# Side-chain swaps in a minibinder against ribosomal protein uS11

The target is small ribosomal subunit protein uS11 from Bacteria candidate phyla.

Target sequence: MARTAKRTLASGTLFIQATYNNTMVTLADKEGNTVAWSSSGALGFSGAKKGTPFAAAKVGELLGEKAAMMGVKEVDVVIRGVGSGRESALRGFAGKGIEVTRIADDTPVPHNGPRPPKPRRI

Starting binder sequence: SLEDQIEEVMLKAMIKFGISEEAGRAAIEDPKAAAVAVKKLEAKAAAEKEPDLKIKKGGLADALDVYIQFGPMSEEYQKNFLQMLKQILQ

Predicted starting complex, target first:
């Protein structure tokens, strides 16, 4: 008998959100369904340590391990945020042997950056 | 809308983990209230002995912080974020 009817996934999308305070990583299939997630707080980091590259690397490594267990061979990566952990999370994930086919930056920016202060009192 | 669903699920998860409804509603709209709720959720995660609940409480704290910090997400991110929150809520 088969060990399980476990989820297998050949390719997917990796979402990395790296804020100043933490890093969240989510693995989704190509239909957009979330198959795994984690974050620096979910791993037990607290306070200022949640936003560090070290914490981010551990989150990425966890998601890479889960993806490898599912048989994932390649992912598209979508990165959001400007936190210091965005590259570290990606490196940790890729270190589990999963190919990164492309990287997109979806950091939220208004047309010309942050909303400008419209009026001065002049 | 996806934003309404995100906020509803996030509020339900906060209530499930012991944040009052009033505090939870404030946390979704006010960054100062969100910071208080984040610290409470972190403390609840630290005290939690059941591993899956510990992970969910810590993740919810991070999700709230992410949500309040940057405002609206793209539709692709909203769908992913909502599904992740539903897994936290179970």

All structures and binding changes here are computed, and none is confirmed by measurement.

1. G58V puts valine in binder helix 4, where Gly58 only grazes the target's Ser39, Gly41 and Ala42. Is the swap affinity-enhancing, affinity-reducing or affinity-neutral? It is predicted to be neutral. Val58 rests against target Gly41, but binder Asp62 and Val66 lose their packing with target Met24, perhaps cancelling any benefit. The starting design remains the current lead.

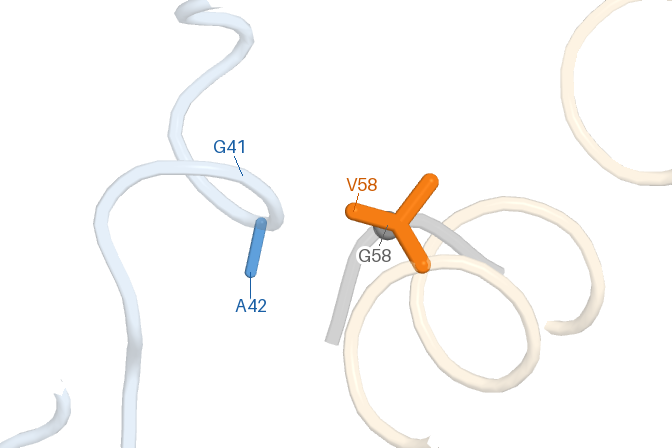
G58V, with the old residue in gray, the new side chain in orange and target Gly41 and Ala42 in blue. These views use one predicted model apiece and draw its polar contacts as dashes; only those that persist from model to model count as bonds in the text.

2. This mutant pairs V66T in helix 4 with Y77E in helix 5. Val66 touches target Gln17, Thr19 and Met24. Tyr77 lies against target Phe15, Gln17, Val78, Arg80 and Asp106, and hydrogen-bonds to the backbone of Ile16 and Val78. Briefly, what happens to binding? Little, in the prediction, so neither swap is kept. Thr66 loses target Met24, while Glu77 forms a salt bridge with target Arg80 but sits near the like-charged Asp106. Gains and losses may balance.

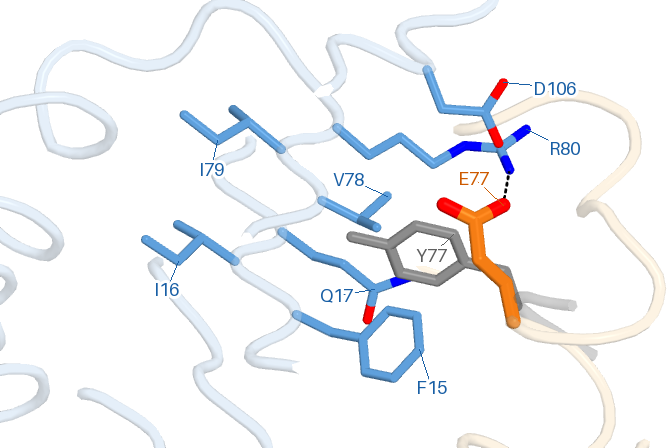
Y77E beside target Phe15, Gln17, Val78, Arg80 and Asp106.

3. D62G removes a helix 4 side chain that packs against target Asn22, Met24 and Ser39, hydrogen-bonds to Ser39 and the Gly41 backbone, and forms a salt bridge with Lys50. Should it be avoided? Yes, predicted binding drops sharply, and the current lead stands. The mutant cannot be placed reliably on the target. Losing that polar network is the likely cause, and glycine may also loosen the helix.

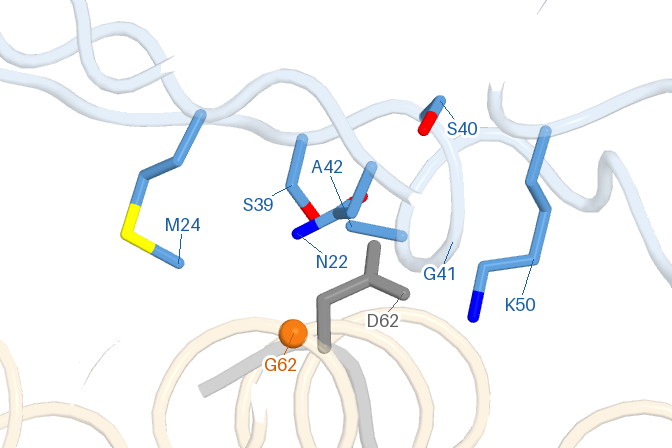
D62G among target Asn22, Met24, Ser39, Gly41 and Lys50.

4. E42D shortens a helix 3 residue paired with target Lys50, and F70L replaces a helix 4 ring resting on target Thr19. True or false: together they change binding very little? False; predicted binding improves, and this mutant becomes the current lead. Asp42 keeps the salt bridge, Leu70 reaches target Gln17, Thr19, Arg80 and Gly81, and binder Asp65 gains a hydrogen bond to that same threonine. Leucine may fit these strands better than a flat ring, though this mutant alone cannot divide the credit.

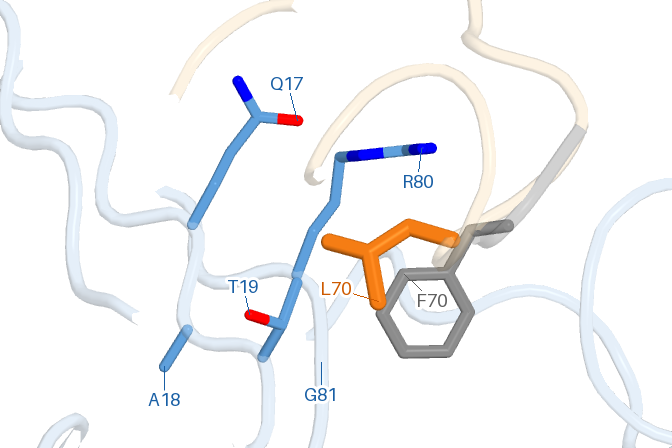
F70L near target Gln17, Thr19, Arg80 and Gly81, with the old binder laid onto the new pose.

5. E22N and E29Y both fall in helix 2. Glu22 has no lasting target contact, and Glu29 only brushes the target's Pro117 to Arg120. Does the pair enhance affinity, reduce it or leave it alone? Computed affinity is about the same, and neither swap is retained. Asn22 stays unengaged, while Tyr29 leans on target Arg120, apparently too peripheral a contact to matter.

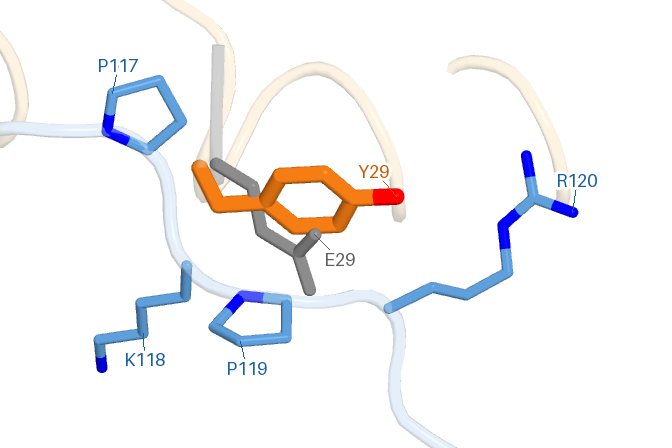
E29Y beside target Pro117, Lys118, Pro119 and Arg120.

6. I88R puts a positive charge in helix 5, where Ile88 sits against target Trp37. In brief, what does it do to binding? It is predicted to impair it, so Ile88 stays. Arg88 still touches Trp37 but comes near target Lys66, and the binder's Ile55 and Ala63 lose their packing with target Trp37 and Met24, respectively. Charge repulsion and a disturbed hydrophobic patch are plausible causes.

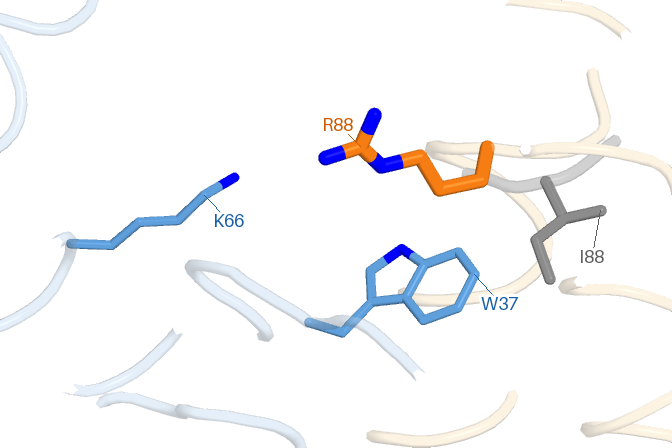
I88R with target Trp37 and Lys66.

7. Q83T shortens a helix 5 residue that touches target Asn33 and Thr34 and hydrogen-bonds to the Thr34 backbone. Is it a swap to avoid? Not necessarily; it is modelled as neutral, and the current lead is unchanged. Thr83 keeps the packing without the hydrogen bond, which suggests that the bond contributes little.

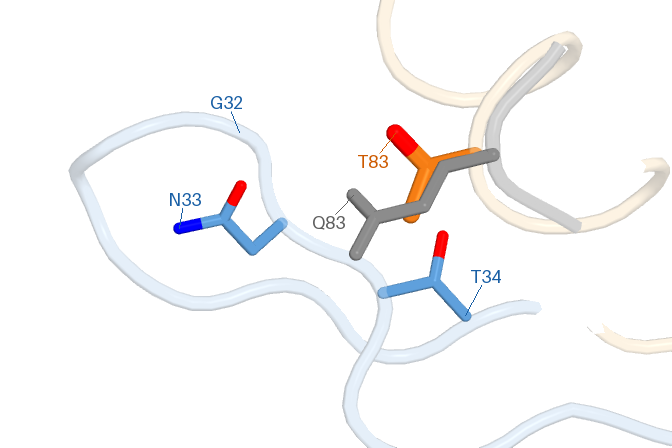
Q83T next to target Gly32, Asn33 and Thr34.

8. E29M comes with G59E in helix 4. Glu29 skims the target's C-terminal tail, and Gly59 has only faint contact with target Met24, Trp37, Ser39, Gly41 and Ala42. True or false: binding stays close to that of the current lead? True, as computed, and both are set aside. Met29 finds no steady partner. Glu59 hydrogen-bonds to target Trp37 and packs against it and Ala42, but binder Ile55 loses Trp37, so one contact may simply replace another.

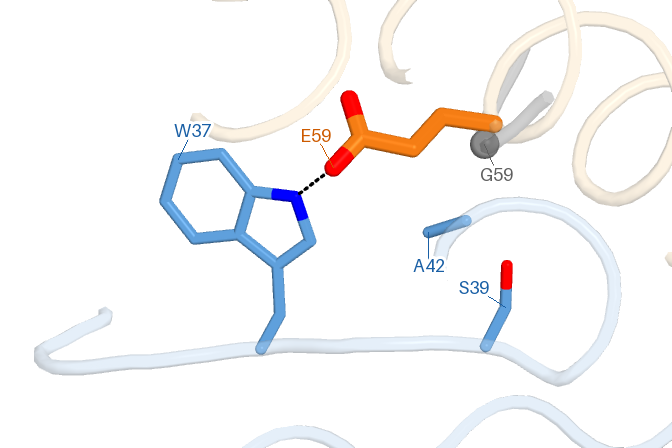
G59E facing target Trp37, Ser39 and Ala42.

9. Y67W enlarges a helix 4 aromatic that scarcely reaches target Arg115. Would you class it as enhancing, reducing or neutral for affinity? The prediction is neutral, and Tyr67 stays. Trp67 makes no persistent target contact, so its extra surface probably goes unused.

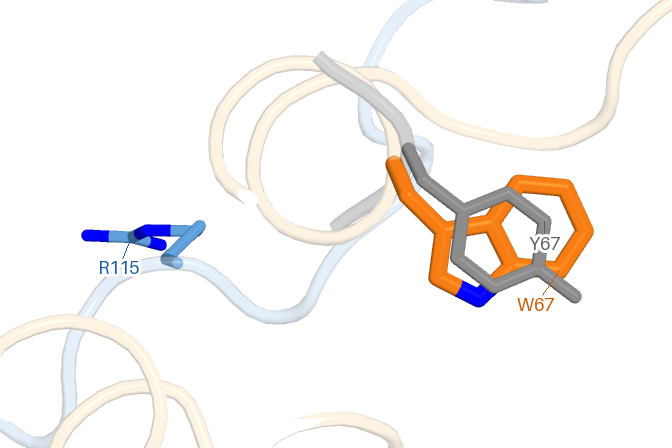
Y67W shown with target Arg115.

10. V66L lengthens a helix 4 side chain that, in the current lead, packs against target Gln17. In short, how does binding respond? No real effect is predicted, and Val66 is kept. Leu66 also reaches target Thr19, Asn22 and Met24, but binder Ala63 loses Met24 and binder Asp65 loses its hydrogen bond to Thr19. The added bulk seems mainly to redistribute contacts.

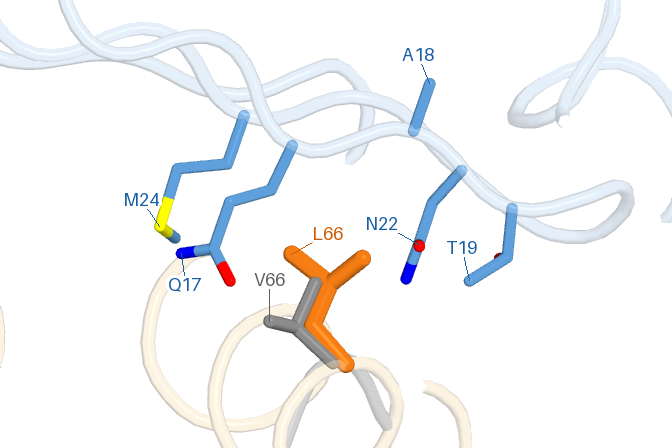
V66L among target Gln17, Thr19, Asn22 and Met24.

11. D65L makes a helix 4 position nonpolar, where Asp65 hydrogen-bonds to target Thr19, Asn21 and Asn22. Should a designer steer clear of it? Not necessarily; predicted binding holds level, though the swap is not carried forward. Leu65 packs against both asparagines, and binder Asp62 picks up hydrogen bonding to target Asn22, which may make up for the lost bonds.

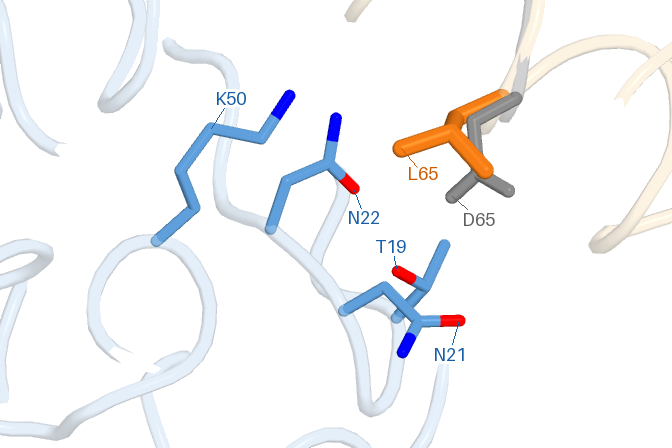
D65L with target Thr19, Asn21, Asn22 and Lys50.

12. I55V trims a helix 4 side chain lying against target Trp37. True or false: binding hardly changes? True, according to the prediction, so the current lead stands. Val55 still meets the tryptophan, and the smaller hydrophobic group appears sufficient.

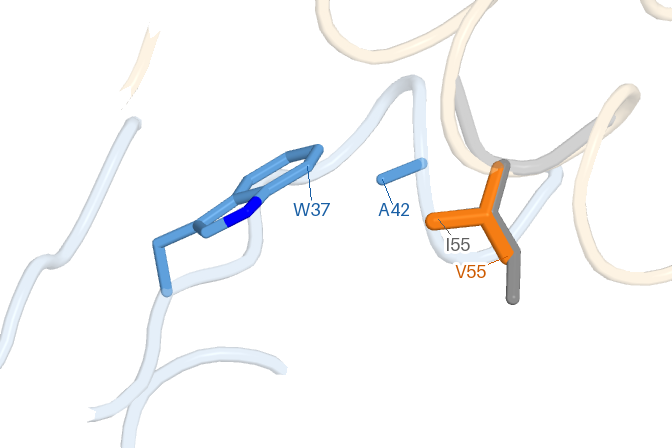
I55V beside target Trp37 and Ala42.

13. E29Q removes the charge from the helix 2 glutamate that lightly touches target Pro117 to Arg120. Is affinity enhanced, reduced or unaffected? It is essentially unaffected in the model, and Glu29 remains. Gln29 has no stable hold on the target, and there was probably little to lose.

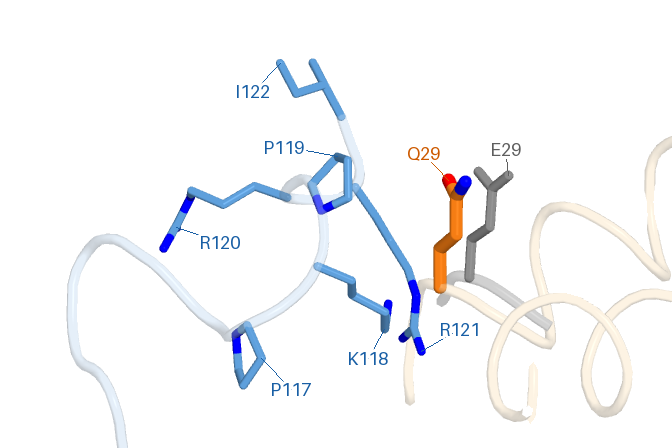
E29Q with the target stretch from Pro117 to Ile122.

14. G58Y adds a large ring to helix 4, where Gly58 just skirts target Ser39, Gly41 and Ala42. Briefly, what is the effect on binding? Next to none is expected, and the swap is dropped. Tyr58 lies against target Gly41 and Ala42. As with valine, there seems to be room for a side chain but little reward for one.

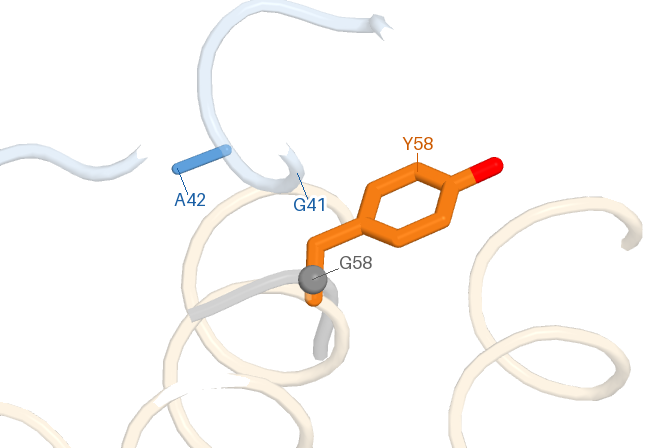
G58Y next to target Gly41 and Ala42.

15. Y77E now comes alone. In the current lead, Tyr77 contacts target Phe15, Gln17, Val78 and Arg80 and hydrogen-bonds to the backbone of Ile16 and Val78. Should the swap be avoided? No, it boosts predicted binding and joins the current lead. Glu77 packs against target Phe15, Arg80 and Asp106, and its salt bridge with Arg80 plausibly outweighs the lost hydrogen bonds and the nearby negative charge of Asp106. Mutant 2 shows the same bridge without a gain, so either V66T masks the benefit there or the benefit depends on the swaps from mutant 4.

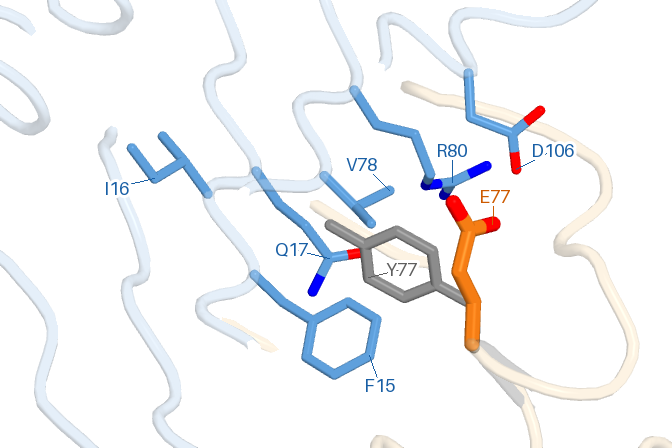
Y77E among target Phe15, Ile16, Gln17, Val78, Arg80 and Asp106.

16. E29N replaces Glu29, which in the current lead forms a salt bridge with target Arg120. True or false: the swap makes very little difference to binding? True, as modelled, and Glu29 is retained. Asn29 has no lasting target contact. A bridge to a probably flexible, water-exposed tail may be worth little.

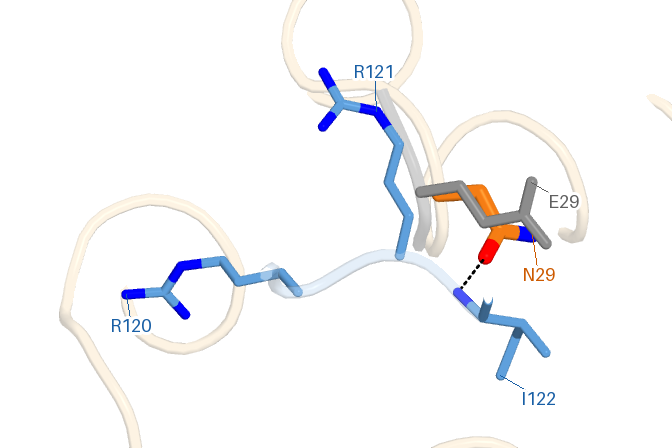
E29N near target Arg120, Arg121 and Ile122.

17. N80P puts proline into helix 5, where Asn80 touches target Phe15 and hydrogen-bonds to Thr34 through both side chain and backbone. Is this affinity-enhancing, affinity-reducing or affinity-neutral? It is predicted to enhance affinity, and the mutant becomes the current lead. Pro80 keeps the Phe15 contact and the backbone bond, and adds packing with target Ala28 and Gly32. Binder Lys79 now engages target Glu31 and Gly32, and the backbone of binder Leu70 bonds to target Arg80, although some nearby packing is lost. Proline often disrupts helices, but here its compact ring may let the helix settle against the target's strand and loop.

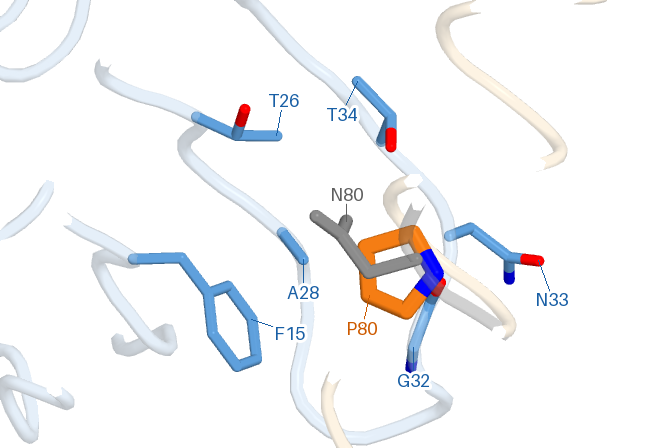
N80P facing target Phe15, Ala28, Gly32 and Thr34.

18. D42E restores the longer acid in helix 3, where Asp42 pairs with target Lys50. What does that do to binding? Almost nothing, by the prediction, so Asp42 stays. Glu42 makes the same salt bridge. Either acid seems to serve, which points to F70L as the likelier source of the gain in mutant 4.

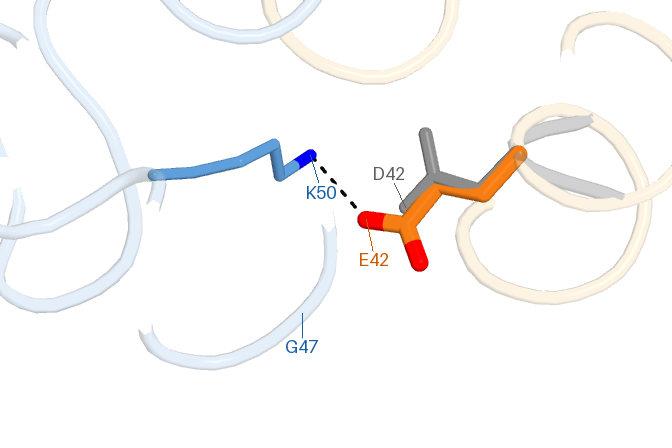
D42E near target Gly47 and Lys50, with the old binder laid onto the new pose.

The best design overall is mutant 17, which carries E42D, F70L, Y77E and N80P. It is predicted to bind far better than the start, with a confidently modelled interface.

Final binder sequence: SLEDQIEEVMLKAMIKFGISEEAGRAAIEDPKAAAVAVKKLDAKAAAEKEPDLKIKKGGLADALDVYIQLGPMSEEEQKPFLQMLKQILQ

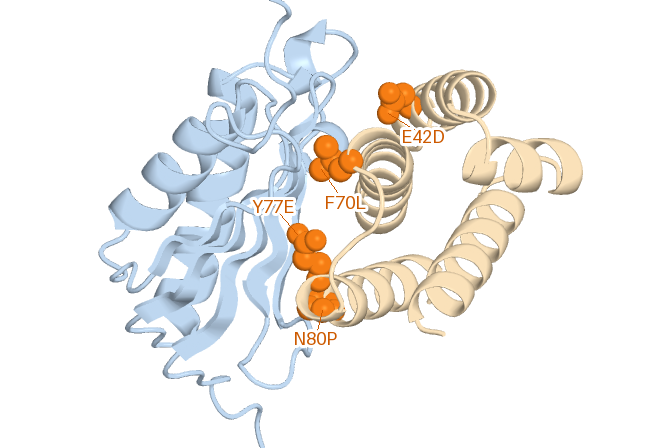
The whole final complex, with the target in pale blue, the binder in pale orange and the side chains that differ from the start as orange spheres.

The predictions favor an interface carried by binder helices 4 and 5. In helix 4, they favor Asp62 as a polar anchor to target Ser39, Gly41 and Lys50, and probably leucine at 70 to fit among target Gln17, Thr19, Arg80 and Gly81. In helix 5, they favor glutamate at 77 to pair with target Arg80, at least alongside binder Val66 and Leu70, and proline at 80 against target Phe15, Ala28 and Gly32. The binder's nonpolar Ile55, Ala63, Met84 and Ile88 cover the patch formed by target Met24 and Trp37, while either acid at binder position 42 reaches target Lys50.

The swaps tried at binder positions 22, 29, 55, 58, 59, 65, 66, 67 and 83 bring no predicted gain, even when they add contacts. What the predictions warn against is stripping away the binder's Asp62 side chain, or placing a positive charge at binder position 88, close to target Lys66.